# Reading a minibinder interface with a Prevotella DUF5675 protein

Our target was a DUF5675 domain-containing protein from Prevotella.

Target sequence: MVIEIKRYRYSPYGVDGMVIINGRTICASVEHPHNYLPAGCYPVTLSTDKALRRRMPTLPQGATIRAGNGAFTLRYGSIIVGRQHIPGVVIRSGEEFERLFERI

Starting binder sequence: MSRQEVLAKVLELLDQGAPQAAIIKMSKSNEELRRKFLSEAESNLETFSRKAARLRAEGKTDSEDYREAMVELKEFRAEREGLQ

Structure prediction before any mutation:
């Protein structure tokens, strides 16, 4: 399975993107405005996050796909999923993350 | 402070490794943002509370899924408490 994160807006508040699976946009994403993985293809594993102590889709360098609350949870490489709201902010993040996690 | 200024300061604090309490305190400098972050914390709590309740009804409180739902609840409860 391939999860595509298509970044479309870079702002001081975050990098906004779309999460695409099988050619369909399934939700929105946001990443830290300065500390995000370079564009590329990365392996994804389900690994337990040290800080939160739960399984998350994990990318190299400690980056994760996760539920969050806007700026509170933007860490280097973290990809917070949800519904687009304003630049750098997604909403209903828990709901969208659970739907994505069920597909993995 | 404006929405943008508060968000920039929050990101700066995150980059510095500041405690969550300090980040939450900064976010409260803009009432609109405080309400938005509180509302989102409550939305996340609803999601994971429903998951935990479903798993309890299914008798799966020893499962990894249940433990993880409880971890998420703890995280977002702390956010809600700090934003109130």
């Amino acid at each position: 399975m391939v999860i595509e994160i298509k970044r479309y807006r870079y702002s001081p508040y975050g990098v906004d993107g779309m999460v695409i699976i099988n050619g369909r946009t399934i939700c929105a994403s946001v990443e830290h405005p300065h500390n995000y993985l370079p564009a590329g293809c990365y392996p994804v594993t389900l690994s337990t996050d040290k800080a939160l102590r739960r399984r998350m889709p994990t990318l190299p360098q400690g980056a994760t796909i996760r539920a969050g609350n806007g700026a509170f949870t933007l860490r280097y490489g973290s990809i917070i999923v949800g519904r687009q709201h304003i630049p750098g902010v997604v909403i209903r993040s828990g709901e969208e993350f659970e739907r994505l996690f069920e597909r993995i | 402070m404006s929405r943008q200024e508060v968000l920039a300061k929050v990101l700066e604090l995150l980059d510095q490794g500041a405690p969550q309490a300090a980040i939450i305190k900064m976010s409260k400098s803009n009432e609109e943002l405080r309400r938005k972050f509180l509302s989102e914390a409550e939305s996340n709590l609803e999601t994971f509370s429903r998951k935990a309740a479903r798993l309890r009804a299914e008798g799966k409180t020893d499962s990894e899924d249940y433990r993880e739902a409880m971890v998420e609840l703890k995280e977002f409860r702390a956010e809600r408490e700090g934003l109130q």

All the structures and binding outcomes here were computational predictions, and none was measured.

## Helix 1 and the surface around target F72

Let's begin with Q4→M/L83→V in the binder, under which the modelled interface deteriorated sharply. Q4, in helix 1, had rested against target Y13, and L83, at the end of helix 4, against target F72. The mutant could not be placed reliably on the target, so we had no new contacts to tell us which edit mattered. The starting sequence remained our working design.

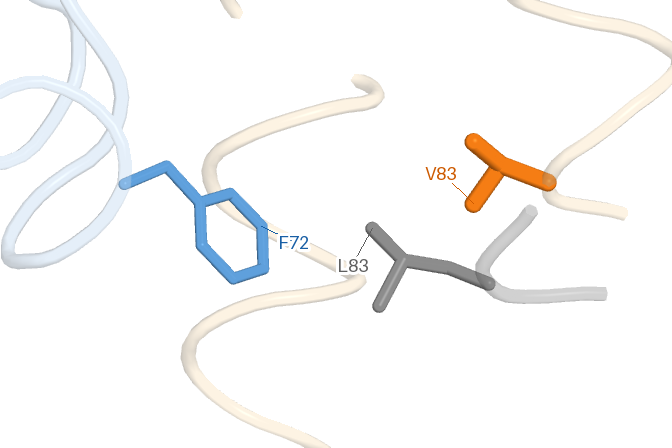
L83→V near target F72, overlaid on the earlier pose, with the old side chain gray, the new one orange and the target blue. Throughout, dashed lines are the polar contacts of just the one model drawn; some don't hold up in repeat predictions, and the text doesn't count them.

With Q4→Y/D15→Y, the modelled interface also deteriorated badly. Besides changing the neighbor of target Y13, this pair replaced the aspartate that had hydrogen-bonded to target H32. Two bulky rings may have been hard to accommodate along helix 1, but no dependable pose emerged to show it.

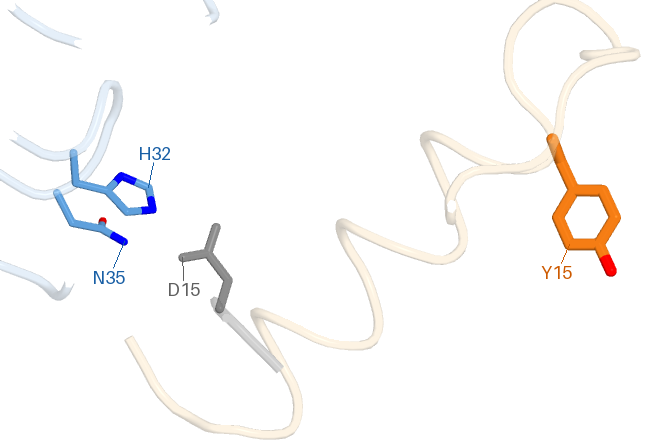
D15→Y near target H32 and N35, overlaid on the earlier pose.

Next came E40→K/E79→D, and a large deterioration in the model. Binder E40, in helix 3, had lain against target N69 and I91 and hydrogen-bonded to the backbone of R92 and S93. Binder E79, in helix 4, had hydrogen-bonded to target N69. The new placement was uncertain, but chemistry suggested two problems: lysine cannot accept hydrogen bonds as a carboxylate does, and aspartate has less reach than glutamate.

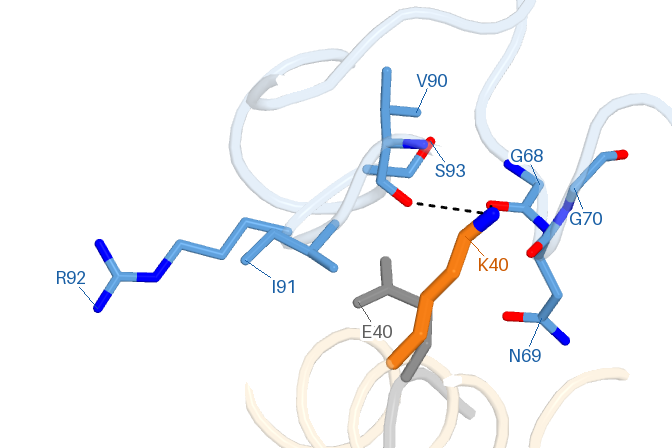
E40→K among target G68, N69, G70, V90, I91, R92 and S93.

What about a single edit, I23→V? The modelled interface deteriorated severely, leaving no trustworthy pose. I23, in helix 2, had been part of a hydrophobic cluster around target F72. Valine is only one carbon smaller, so this result suggested that the cluster needed a close fit.

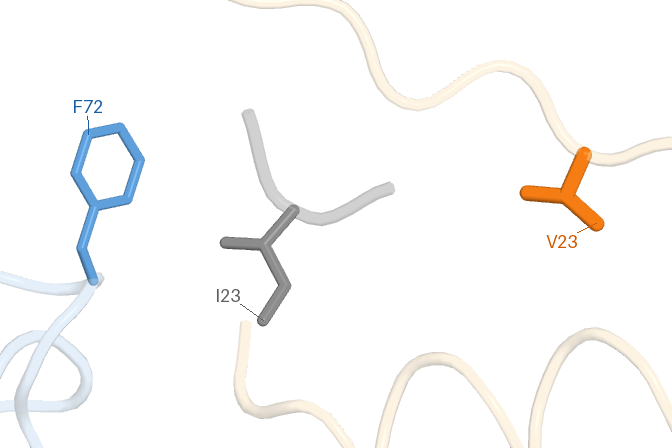
I23→V beside target F72, overlaid on the earlier pose.

Q4→R/L14→F made the modelled interface much poorer as well. It put a positive charge at the position facing target Y13, and a rigid ring where leucine had met target F72. Crowding was plausible, although without a reliable pose we could not separate the two effects.

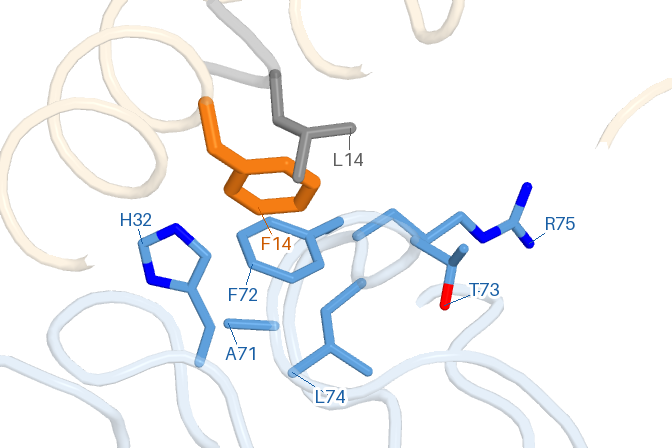
L14→F with target H32, A71, F72, T73, L74 and R75.

For S43→E/L83→M, the modelled interface deteriorated, though less drastically. Binder position 43, in helix 3, only grazed target R92 with either side chain, and methionine kept leucine's contact with target F72. The losses lay elsewhere: binder F37 gave up its backbone hydrogen bond with target N69, and binder E40 let go of target N69 and the S93 backbone. The contacts at the edited positions did not explain those shifts.

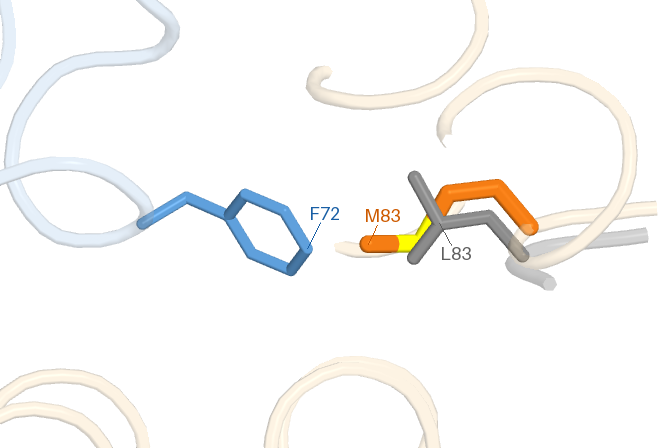
L83→M beside target F72.

## Target R54 and R55, and the binder's middle helices

The mutant E68→W/L83→M brought a steep deterioration in the modelled interface. E68, in binder helix 4, had formed salt bridges with target R54 and R55 and a hydrogen bond to the R55 backbone. No credible pose remained. Because the previous mutant had kept its pose while carrying M83, suspicion fell on the bulky tryptophan, though it was never tested alone.

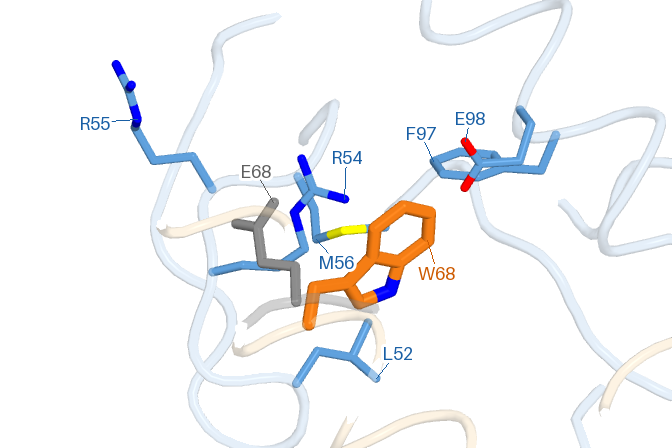
E68→W among target L52, R54, R55, M56, F97 and E98.

Back in helix 2, S27→D was enough to make the modelled interface deteriorate greatly. The small, neutral serine had touched target F72. The mutant had no reliable placement, but burying a charge beside an aromatic ring would probably have been costly, since aspartate must shed water to sit there.

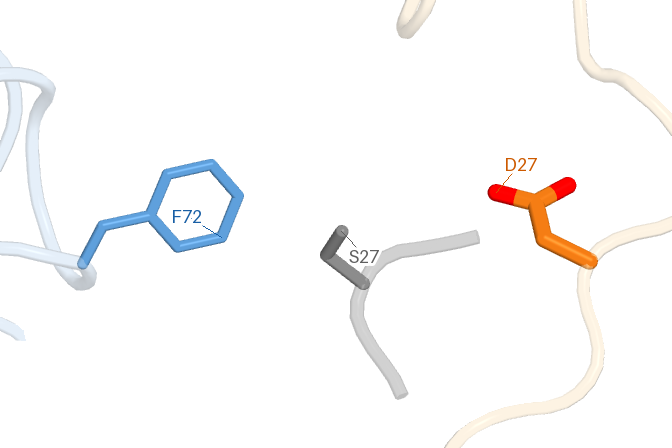
S27→D beside target F72, overlaid on the earlier pose.

In helix 3, F48→R likewise caused a major deterioration in the model. Phenylalanine had lain across target G94 and E98. You might have expected arginine to pair with that glutamate, yet no convincing complex formed. Glycine leaves a helix's backbone exposed, and a flat ring may have suited that surface better than a flexible, charged chain.

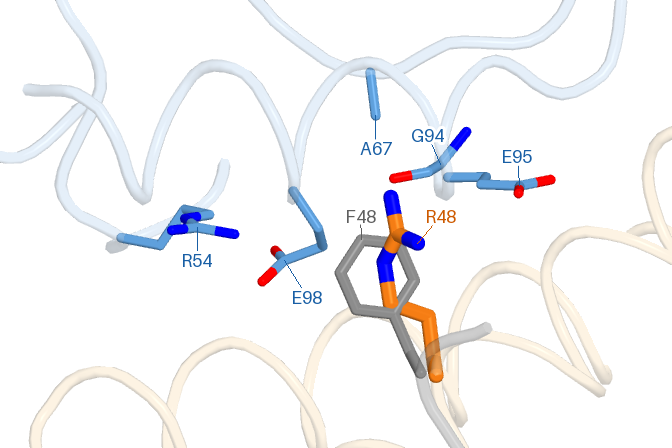
F48→R near target R54, A67, G94, E95 and E98, overlaid on the earlier pose.

With E68→H, the modelled interface improved. Glutamate's salt bridges and its hydrogen bond to the target backbone disappeared, and histidine instead nestled against target L52, R54 and F97. A compact ring perhaps fitted this partly hydrophobic patch where tryptophan had been too large. Farther away, binder D15 gained a hydrogen bond to target H34 and binder L14 reached target A71, while binder D65 lost its salt bridge to target R55 and binder S27 left target F72. This mutant became the working design.

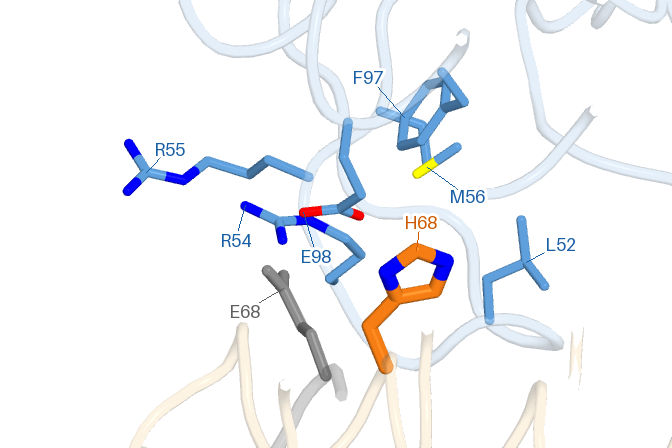
E68→H among target L52, R54, R55, M56, F97 and E98.

## Helix 3 along the target's loops

On that background, F37→E made the modelled interface deteriorate heavily. Binder F37 had leaned on target F72 and made a backbone hydrogen bond with target N69. Glutamate could in principle have kept the backbone bond, so trading a hydrophobic ring for a charge was the likelier trouble. The pose was too uncertain to confirm it.

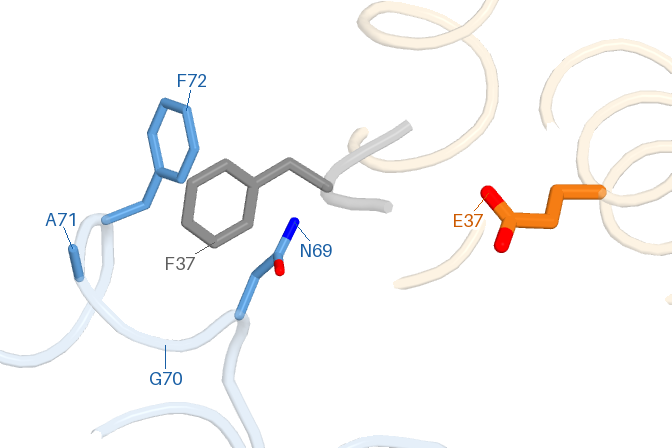
F37→E near target N69, G70, A71 and F72, overlaid on the earlier pose.

E40→D kept the charge and shortened the side chain, and the modelled interface deteriorated. Aspartate still touched target I91 and hydrogen-bonded to the R92 backbone, but it no longer reached N69 or the S93 backbone. Nearby, binder K36 lost its hydrogen bond to target H85. Charge alone was apparently insufficient here, and glutamate's extra length seemed to matter.

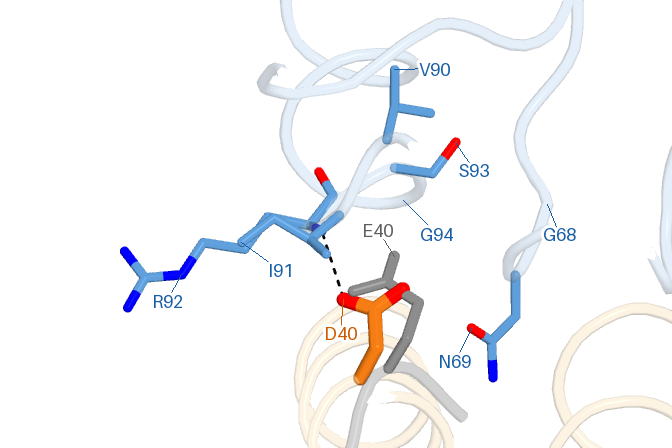
E40→D among target G68, N69, V90, I91, R92, S93 and G94.

## Helices 1 and 2 near target P33 and R75

Now consider L11→I/L14→I, for which the modelled interface improved. In helix 1, L11 had touched target Y13 and P33, whereas I11 touched only P33. Binder position 14 met target A71 and R75 both before and after. Isoleucine branches closer to the backbone and may have fitted differently, but the contacts gave no clear explanation. Both edits joined H68 in the working design.

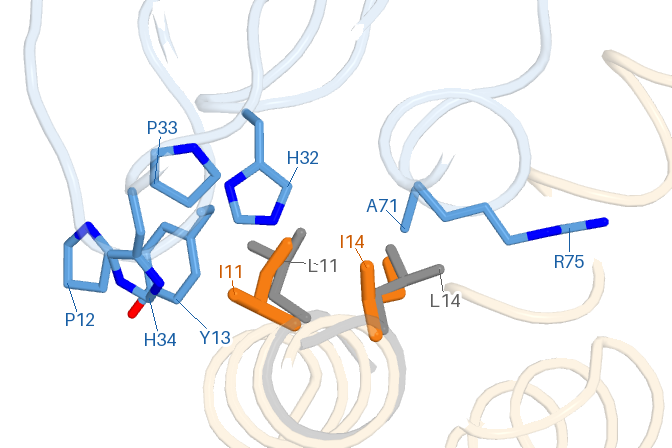
L11→I/L14→I with target P12, Y13, H32, P33, H34, A71 and R75.

The modelled interface deteriorated sharply under D15→N/I23→W. Aspartate had hydrogen-bonded to target H32 and H34, while asparagine found no lasting partner. Tryptophan kept the contact with target F72 and also reached N69, but binder I14 and Q20 lost interactions with target R75. Losing the bonds to the histidines, overfilling the F72 cluster, or both could have been responsible.

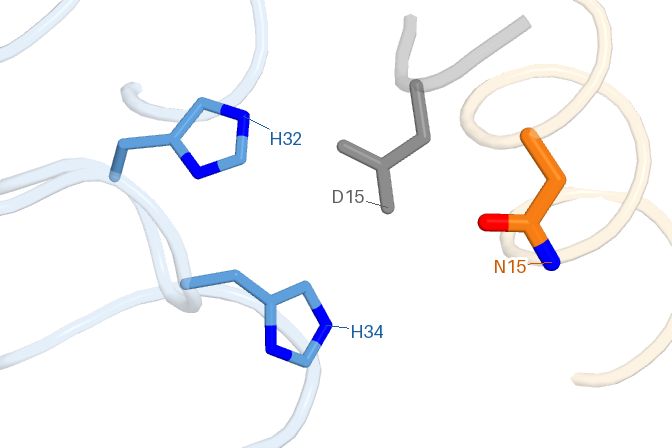
D15→N beside target H32 and H34.

## Helix 3 from target H85 to E98

N44→T/F48→R produced a large deterioration in the modelled interface, with no dependable pose. Binder N44 had bridged the backbones of target G68 and G94 through hydrogen bonds, and binder F48 had covered target A67, G94 and E98. Threonine may have been too short for that bridge. However, F48→R had already been very damaging alone, so we learned little about position 44.

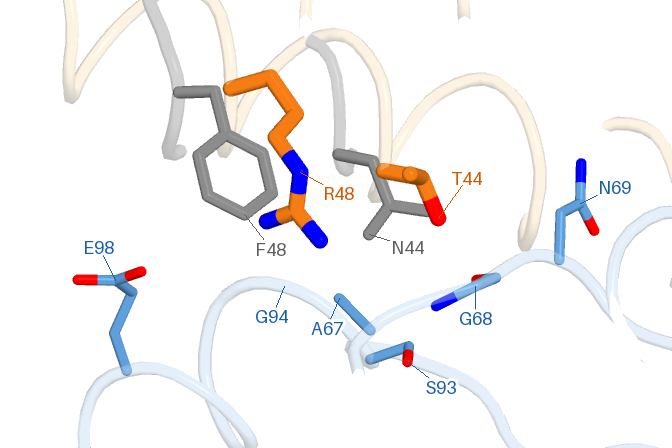
N44→T/F48→R near target A67, G68, N69, S93, G94 and E98, overlaid on the earlier pose.

Then came K36→L/F48→Y, and the modelled interface improved. Lysine had touched and hydrogen-bonded to target H85; leucine gave up the bond but spread across H85, I86 and V89, a more hydrophobic footprint. Tyrosine preserved the ring's contacts with target A67, G94 and E98 and added a hydrogen bond to E98. Binder Q20 also came to rest against target F72. Either edit could have supplied the gain, and both entered the working design.

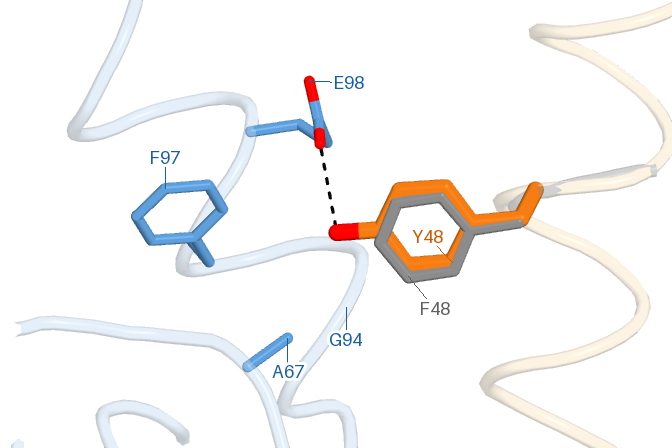
F48→Y with target A67, G94, F97 and E98.

With D15→K/E40→K, the modelled interface deteriorated greatly. K15 merely brushed target H32, without aspartate's hydrogen bonds to H32 and H34. K40 found new hydrogen bonds, to target N69 and the V90 backbone, but abandoned those to the R92 and S93 backbone. Binder L36 also lost target I86. The new contacts apparently did not make up for the old ones, although neither charge reversal was isolated, and the working design stayed as it was.

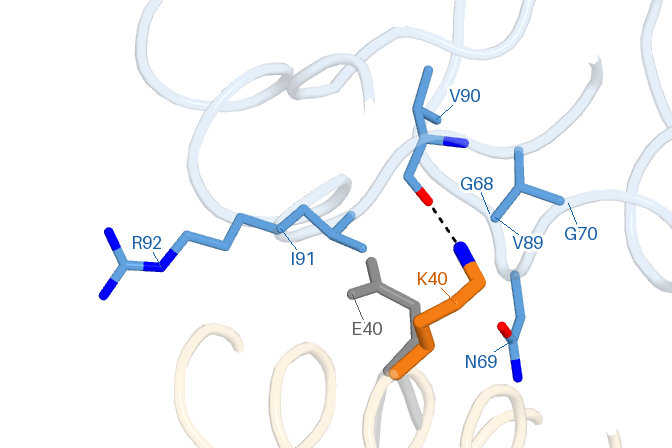
E40→K among target G68, N69, G70, V89, V90, I91 and R92.

## The whole interface

The best design of the series carried L11→I/L14→I/K36→L/F48→Y/E68→H. Its modelled interface was greatly improved over the start and was predicted with confidence.

Final binder sequence: MSRQEVLAKVIELIDQGAPQAAIIKMSKSNEELRRLFLSEAESNLETYSRKAARLRAEGKTDSEDYRHAMVELKEFRAEREGLQ

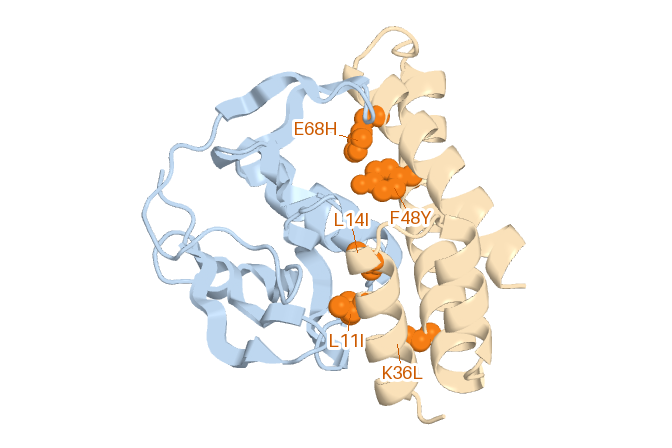
The final complex, with the target pale blue, the binder pale orange and the side chains that differ from the start as orange spheres.

So what did this target want from a binder? Around target F72, the predictions favored a closely fitted hydrophobic cluster of binder I23, I24, F37 and L83, with a small, neutral residue at position 27. In helix 1, they favored the isoleucine pair at 11 and 14, and the best design kept D15 bonded to target H32 and H34. It also kept Q4 against target Y13, though neither Q4 nor D15 was edited alone.

Along helix 3, the predictions favored a glutamate at 40, long enough to reach the backbone of target R92 and S93, and an aromatic ring at 48 over target G94. The best combination paired tyrosine there with leucine at 36, and retained N44 against the target backbone. In helix 4, histidine at 68, beside target L52 and R54, was preferred to glutamate, while binder E64, D65 and E72 supplied salt bridges to the target's arginines.

The predictions argued against putting acidic residues beside target F72, trimming binder I23 or E40, and replacing the ring at 48 with arginine. Less certainly, because those edits came in pairs, they also argued against lysine at binder positions 15 and 40 and tryptophan at 23 and 68.